Substitutions in a minibinder against a Neisseria DUF4410 protein

The target is a DUF4410 domain-containing protein from Neisseria.

Target sequence: MKKHTIFLAAALAAASASATEIHIAHSIPYQDESRIDRRITSECTKIGEFMSESVAKNAAKQGITVVRTAEDLSGQHTYAKIEIDSAVSAGSAYIGHSKSISIYAELIENGEVVRKTSLTRHSGGGFMGGFKGSCAVLNRTANVLGKDIAKWLGGQESR

Starting binder sequence: LKLIKELIRKIQEFLDVIKDIAKDRKRKENGEDGDGGNITFADMFEAFENIDDDDDRKMVRRLLREIRETAIKVIKALQ

Backbone model:
Amino acid sequence: MKKHTIFLAAALAAASASATEIHIAHSIPYQDESRIDRRITSECTKIGEFMSESVAKNAAKQGITVVRTAEDLSGQHTYAKIEIDSAVSAGSAYIGHSKSISIYAELIENGEVVRKTSLTRHSGGGFMGGFKGSCAVLNRTANVLGKDIAKWLGGQESR
Amino acid sequence: LKLIKELIRKIQEFLDVIKDIAKDRKRKENGEDGDGGNITFADMFEAFENIDDDDDRKMVRRLLREIRETAIKVIKALQ
Repeated sequence: MKKHTIFLAAALAAASASATEIHIAHSIPYQDESRIDRRITSECTKIGEFMSESVAKNAAKQGITVVRTAEDLSGQHTYAKIEIDSAVSAGSAYIGHSKSISIYAELIENGEVVRKTSLTRHSGGGFMGGFKGSCAVLNRTANVLGKDIAKWLGGQESR
Repeated sequence: LKLIKELIRKIQEFLDVIKDIAKDRKRKENGEDGDGGNITFADMFEAFENIDDDDDRKMVRRLLREIRETAIKVIKALQ
């Protein structure tokens, strides 16, 4: 077996191809919760869980093992530090109805950031406009971002 | 008891998710040239009948189950 070929393939494929697990938070946290509309943080409490579950599920489809943990990630050899930069649910006749979530992610191996990305997903406004209706759409947006993050973990740029 | 208000809210959530799925579907069909454009009720009906994503299917199934459960509570409250 050629050791150099294996190391090169492992470096080009994905972190999971190195036979290590990638750890992420059980619920993806906000970078700064105070900057997020309080209605979102208080009423739409599952965005971070939906996103984390979606990352793990979609990474597994690519052969990448992601472990969700409630404990501090910094003790792990390989982990992705993912934070929600913004979550917006705007409803206005002037600017249209839009919802979006943005994240920043770093892949850390042995204490060093080896890759990083920023990702944003937009979705349409609510059909009947209430803020409570927006949680379901924001949760779906989190699921879609989880797919994007999983693609990024596999070495693909996400849109 | 505002069970009817709760039922309406759950129906609104369902329609919001279907609209978002329809918008993504239309965006893929149009080559991703921006947003999905305006979404008609016909677009939403087609999207609902042709859900091809496991996460979307699971979420829609859950929303429909919640609507059914709330509707049952409304019917019982009228007896």

All structures and binding effects described here were predicted by computer, and none was measured.

1. The V17->I variant was built from the starting binder and was predicted to bind neither more strongly nor more weakly. In the binder's first helix, V17 rested against target A136, and the larger isoleucine also reached V137 and R140. However, binder D20 lost its salt bridge to target R140, and binder M59 lost contact with target F50. Gains and losses may have cancelled, and the starting sequence remained the working design.

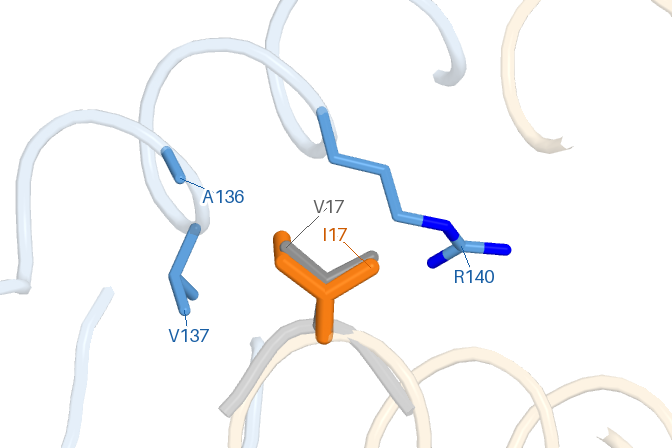
V17->I near target A136, V137 and R140, with the old side chain in gray, the new one in orange and target residues in blue. Throughout, dashed lines are the polar contacts of just the one model drawn; the description keeps to bonds found in a majority of the models.

2. For D24->G, predicted affinity was lower than that of the working design. D24, further along the first helix, had formed a salt bridge with target R140, and the variant could not be placed reliably on the target. Glycine removes the polar side chain and also tends to destabilize helices, so either effect could have contributed. D24 was retained.

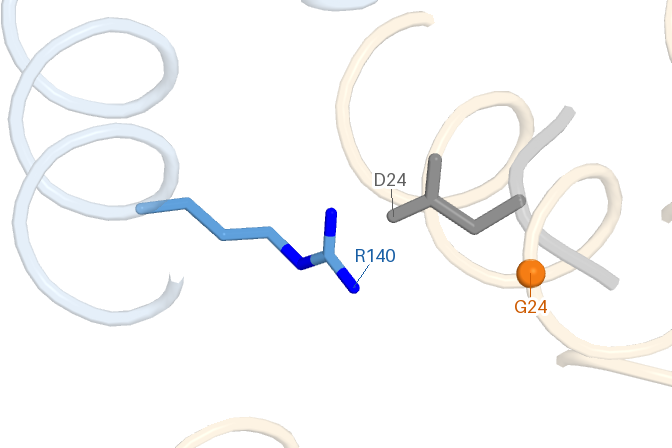
D24->G beside target R140.

3. With E13->L, the modelled complex seemed more tightly bound. E13, in the first helix, lay against target G133 and A136. Leucine kept those contacts and added M128, suggesting that this largely nonpolar patch suited a hydrocarbon side chain better than a carboxylate. Nearby, binder Q12 gained contact with target F127 and a hydrogen bond to its backbone, although the salt bridge from binder D20 to target R140 was lost. This variant became the working design.

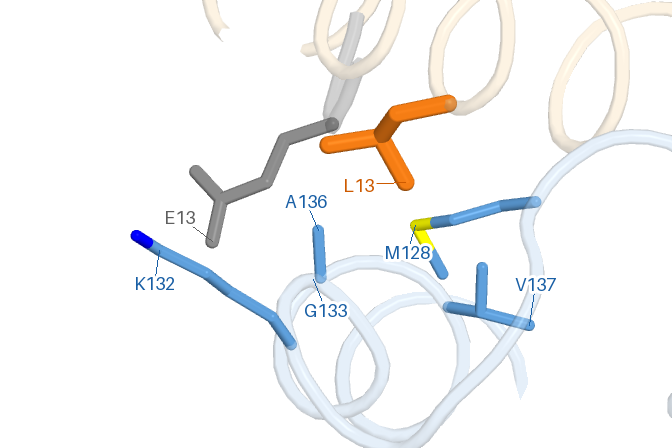
E13->L among target M128, K132, G133, A136 and V137.

4. The model indicated that M59->L would probably compromise binding. Both methionine and leucine at this position in the third helix lay against target R140. The losses came elsewhere: binder K19 gave up a hydrogen bond to the backbone of target G125, and binder F41 lost contact with target F127. The branched leucine may have shifted how the binder sat in this background, and the substitution was not adopted here.

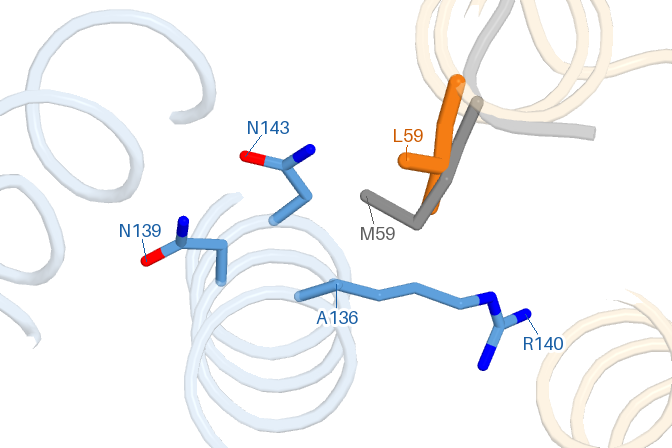
M59->L near target A136, N139, R140 and N143.

5. With K23->R in place, the target was predicted to be engaged far less well than by the working design. Lysine and arginine alike only grazed target G124 from the first helix, so the local contacts did not explain the size of the drop. Further away, binder L15 picked up target M128, but binder Q12 lost its contact and backbone hydrogen bond with target F127. K23 was kept.

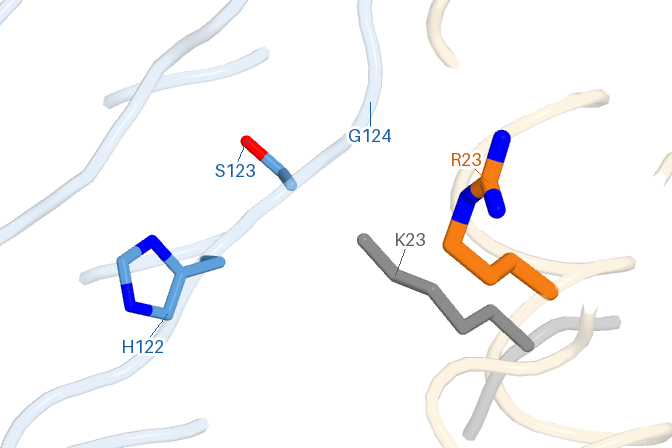
K23->R next to target H122, S123 and G124.

6. F41->W + M59->L was evaluated next and was predicted to bind much more weakly than the working design. In the second helix, F41 had touched target F127, whereas tryptophan found no lasting partner. L59 stayed against target R140. The binder's hold on the target loop also loosened, as Q12 lost its hydrogen bond to F127, D16 its packing against F127, and L13 its contact with M128. Since M59->L alone had cost less, the tryptophan probably added to the damage in this combination. Neither substitution was taken forward.

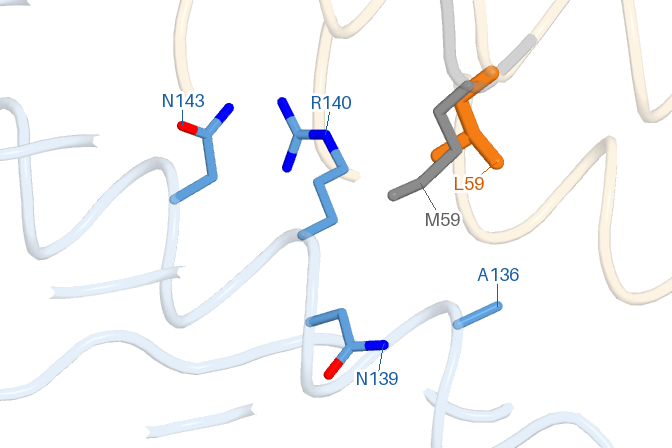
M59->L, from the double variant, with target A136, N139, R140 and N143.

7. The K23->Q variant, built from the working design, was by far the weaker predicted binder of the two. Glutamine formed a hydrogen bond to the backbone of target G124, which lysine had only brushed, and binder D20 regained its salt bridge to target R140. Yet, as with arginine, binder Q12 lost its hold on target F127. That shared loss may have outweighed the new bonds, although the contacts did not show how position 23 would cause it. Lysine stayed.

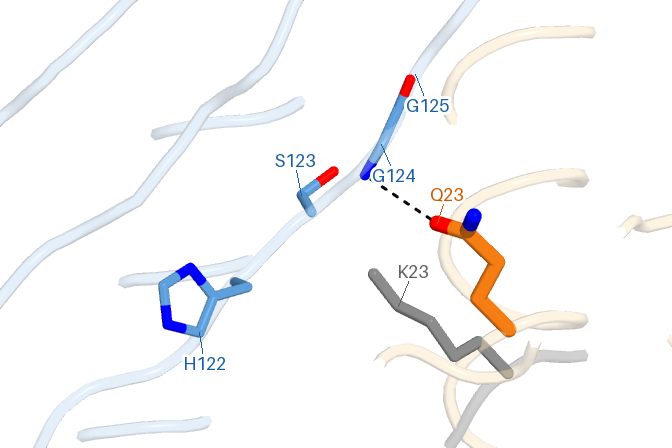
K23->Q alongside target H122, S123, G124 and G125.

8. Variant D16->E + R27->S had lower computed affinity than the working design. Both positions lie in the first helix. D16 had hydrogen-bonded to the backbone of target F127 and M128. The longer glutamate bonded to the G126 backbone instead, touched V137 and formed a salt bridge with target K99. Serine removed the positive charge of R27 from beside target R121 but made no lasting contact. Binder K19 and F41 also lost their respective links to target G125 and F127. Aspartate's shorter reach may fit this loop better, but the two substitutions were not separated, and both were dropped.

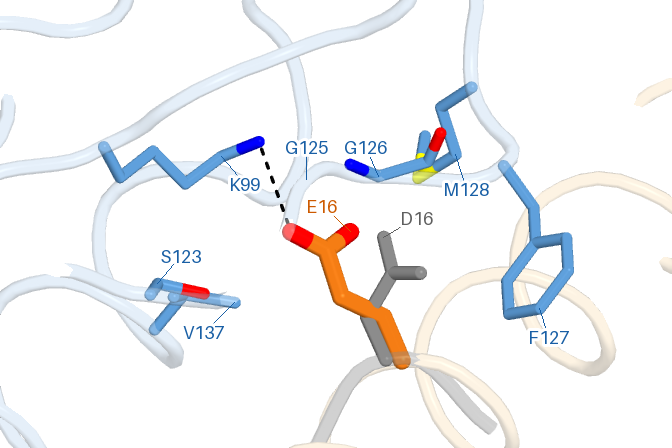
D16->E with target K99 and V137 and the loop spanning G125 to M128.

9. With R27->I + M59->Q, the complex seemed far more loosely bound in the prediction. No dependable binding arrangement emerged, so the new contacts could not be read. Isoleucine removed a like charge from near target R121, while glutamine put a polar amide where methionine had rested against target R140. Either substitution, or the pair, could have been responsible, and the working design was unchanged.

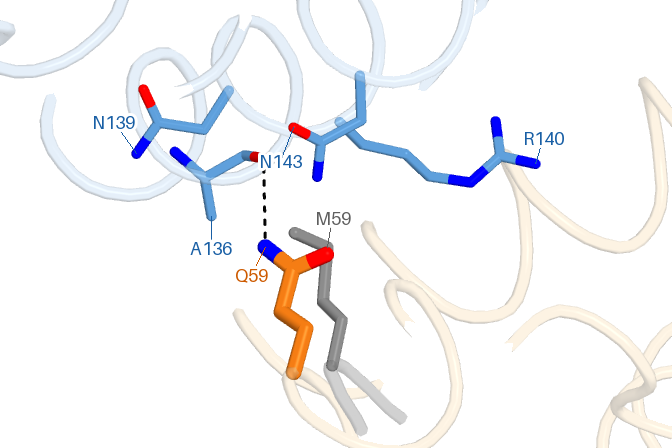
M59->Q, from the double variant, near target A136, N139, R140 and N143.

10. Making L15->M + D20->E was expected to compromise binding severely. In the first helix, L15 had lain against target F127, and D20 had hydrogen-bonded to target S123 and the G124 backbone. The model found no trustworthy placement for the variant. Although both substitutions are chemically conservative, they alter shape or reach, which may matter close to the target backbone. Their effects could not be told apart, and neither was kept.

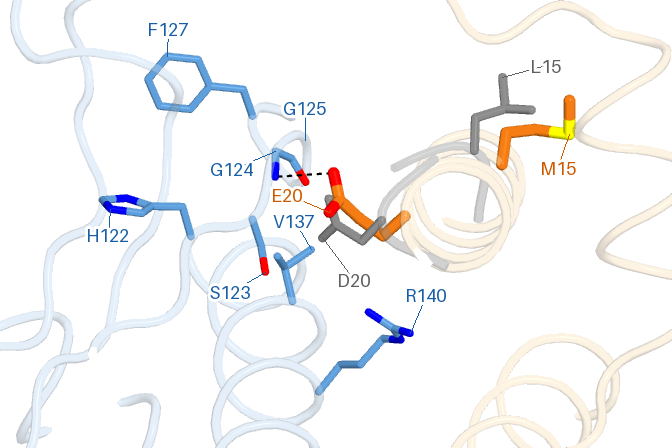
L15->M + D20->E with target S123, G124, F127 and neighbouring residues.

11. With D55->F + M59->L in place, the target was engaged better than by the working design, according to the model. In the third helix, D55 had formed a salt bridge with target K57 and touched N143. Phenylalanine gave up the bridge and settled against target F50, N139, R140 and N143, while L59 kept the contact with R140. Binder D53 gained a hydrogen bond to target N143, and binder D56 packed against R140, although binder R9 and L13 lost contact with target K132 and A136, respectively. Because M59->L alone had been unfavorable on the same background, the gain probably came from the new aromatic ring, possibly in cooperation with leucine. Both substitutions entered the working design.

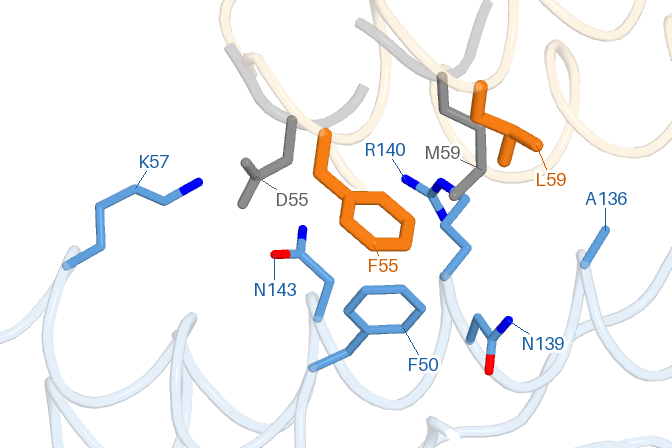
D55->F + M59->L among target F50, K57, N139, R140 and N143.

12. R27->K was evaluated and was predicted to bind about as strongly as the working design. Lysine, like arginine, held a positive charge near target R121. The exchange presumably left any repulsion much as it was, and R27 was retained.

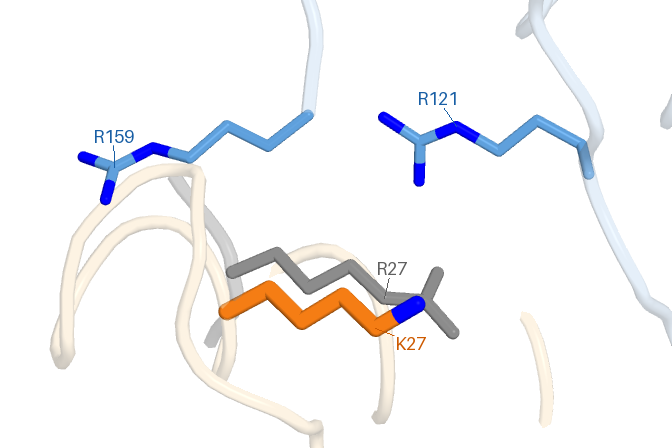
R27->K near target R121 and R159.

13. The F41->W variant was built from the working design, which now carried F55 and L59, and came out neither stronger nor weaker in predicted binding. In this background F41 had no persistent contact with the target, and tryptophan made none either. This may explain the contrast with variant 6, where a contact with target F127 had been there to lose. F41 stayed.

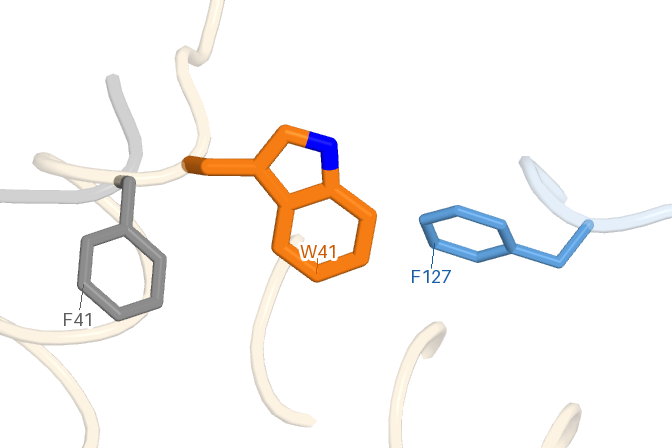
F41->W near target F127.

14. For I21->Y, modelled affinity fell below that of the working design. Isoleucine and tyrosine both lay against target R140 from the first helix, so the contacts offered no clear explanation. The larger ring gained no new partner and may have fitted poorly beside an arginine already surrounded by binder side chains. I21 was kept.

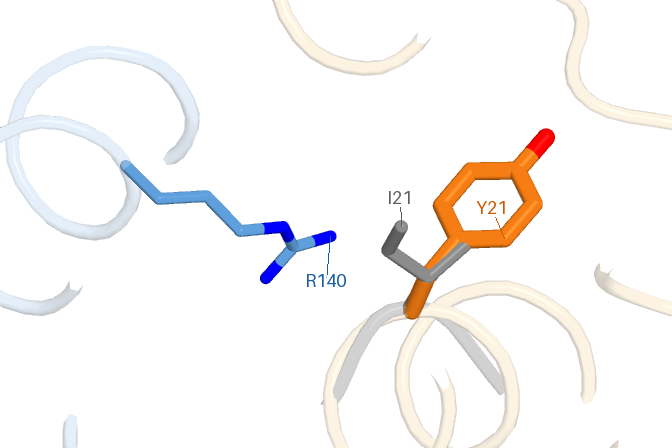
I21->Y against target R140.

15. With D56->S, the predicted complex seemed much more loosely bound, and its arrangement became uncertain. From the third helix, D56 had both packed against target R140 and formed a salt bridge with it. Serine is shorter and uncharged, so the result suggested that this charge pair was an important anchor. The aspartate was retained.

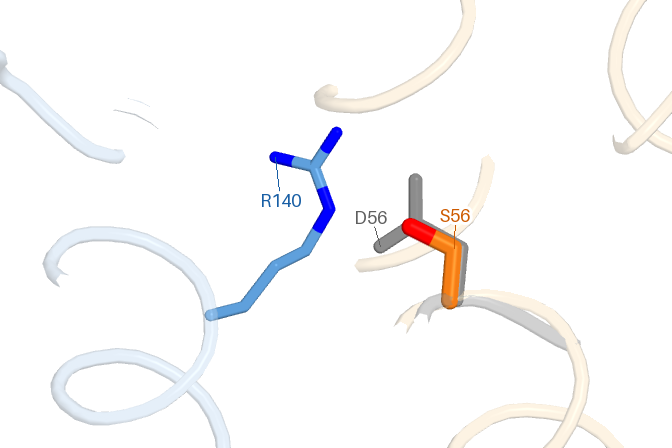
D56->S beside target R140, with the variant superimposed on the earlier design's pose.

16. The model indicated that Q12->Y would probably improve binding. In the first helix, Q12 touched target F127, whereas tyrosine lay against both F127 and M128. An aromatic ring plausibly covered these hydrophobic loop residues better than an amide did. Binder D16 also regained its hydrogen bond to the M128 backbone, and binder R9 returned to target K132 despite their like charges. This variant became the working design.

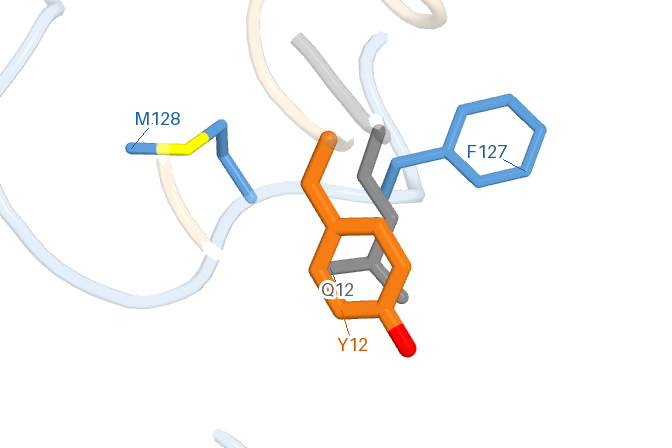
Q12->Y against target F127 and M128.

17. With D24->N in place, the target was predicted to be engaged about as well as by the working design. D24 formed salt bridges with target R121 and R140, and the neutral asparagine replaced them with a hydrogen bond to R140. Together with the earlier glycine result, this suggested that a polar side chain was useful here but that its charge was dispensable, at least in this background. D24 was kept.

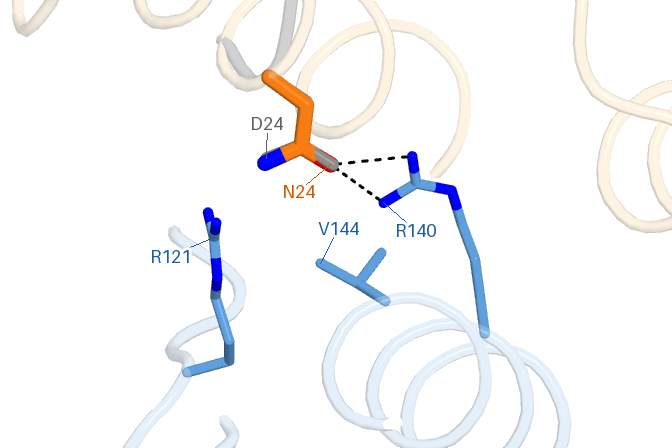
D24->N with target R121, R140 and V144.

The best design overall carried Q12->Y + E13->L + D55->F + M59->L. It was predicted to bind far better than the starting binder, and its interface was modelled with confidence.

Final binder sequence: LKLIKELIRKIYLFLDVIKDIAKDRKRKENGEDGDGGNITFADMFEAFENIDDDFDRKLVRRLLREIRETAIKVIKALQ

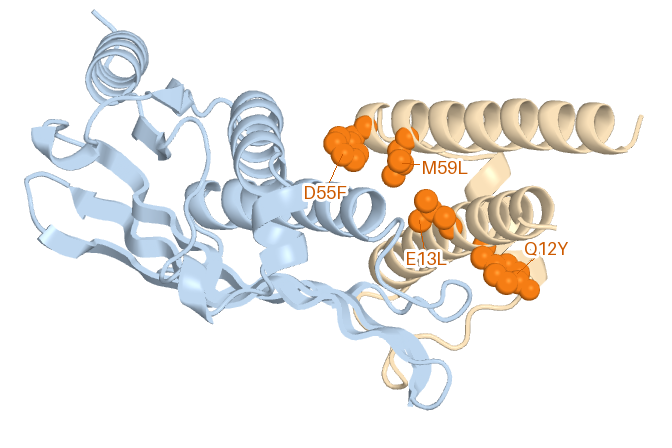
The final complex, with the target in pale blue, the binder in pale orange and the side chains that differ from the start as orange spheres.

The predictions favor a binder that holds two areas of this target. At the loop from G124 to M128, they favor nonpolar cover for the side chains and short polar partners for the backbone. Binder Y12, L15, F41 and M44 surrounded target F127, while binder L13 bridged target M128, G133 and A136. Binder D16, K19 and D20 supplied the backbone hydrogen bonds.

At the target helix bearing R140, the predictions favor an aromatic ring at binder position 55, reaching target F50, and an aspartate at 56 paired with R140. Binder I21 and L59 flanked that arginine, although leucine at 59 was favored only together with F55. Position 24 accepted aspartate or asparagine, and binder D53 linked to target N143 and K147.

The modelled results argue against glycine at binder position 24, serine at 56, tyrosine at 21, and arginine or glutamine at 23, even though K23 hardly met the target. They also counsel caution in lengthening D16 or D20, though each was tested only alongside another substitution. Extra bulk at 17 or 41 brought no predicted benefit. Gains came where a polar or charged side chain gave way to one that could cover a nearby hydrophobic patch on the target.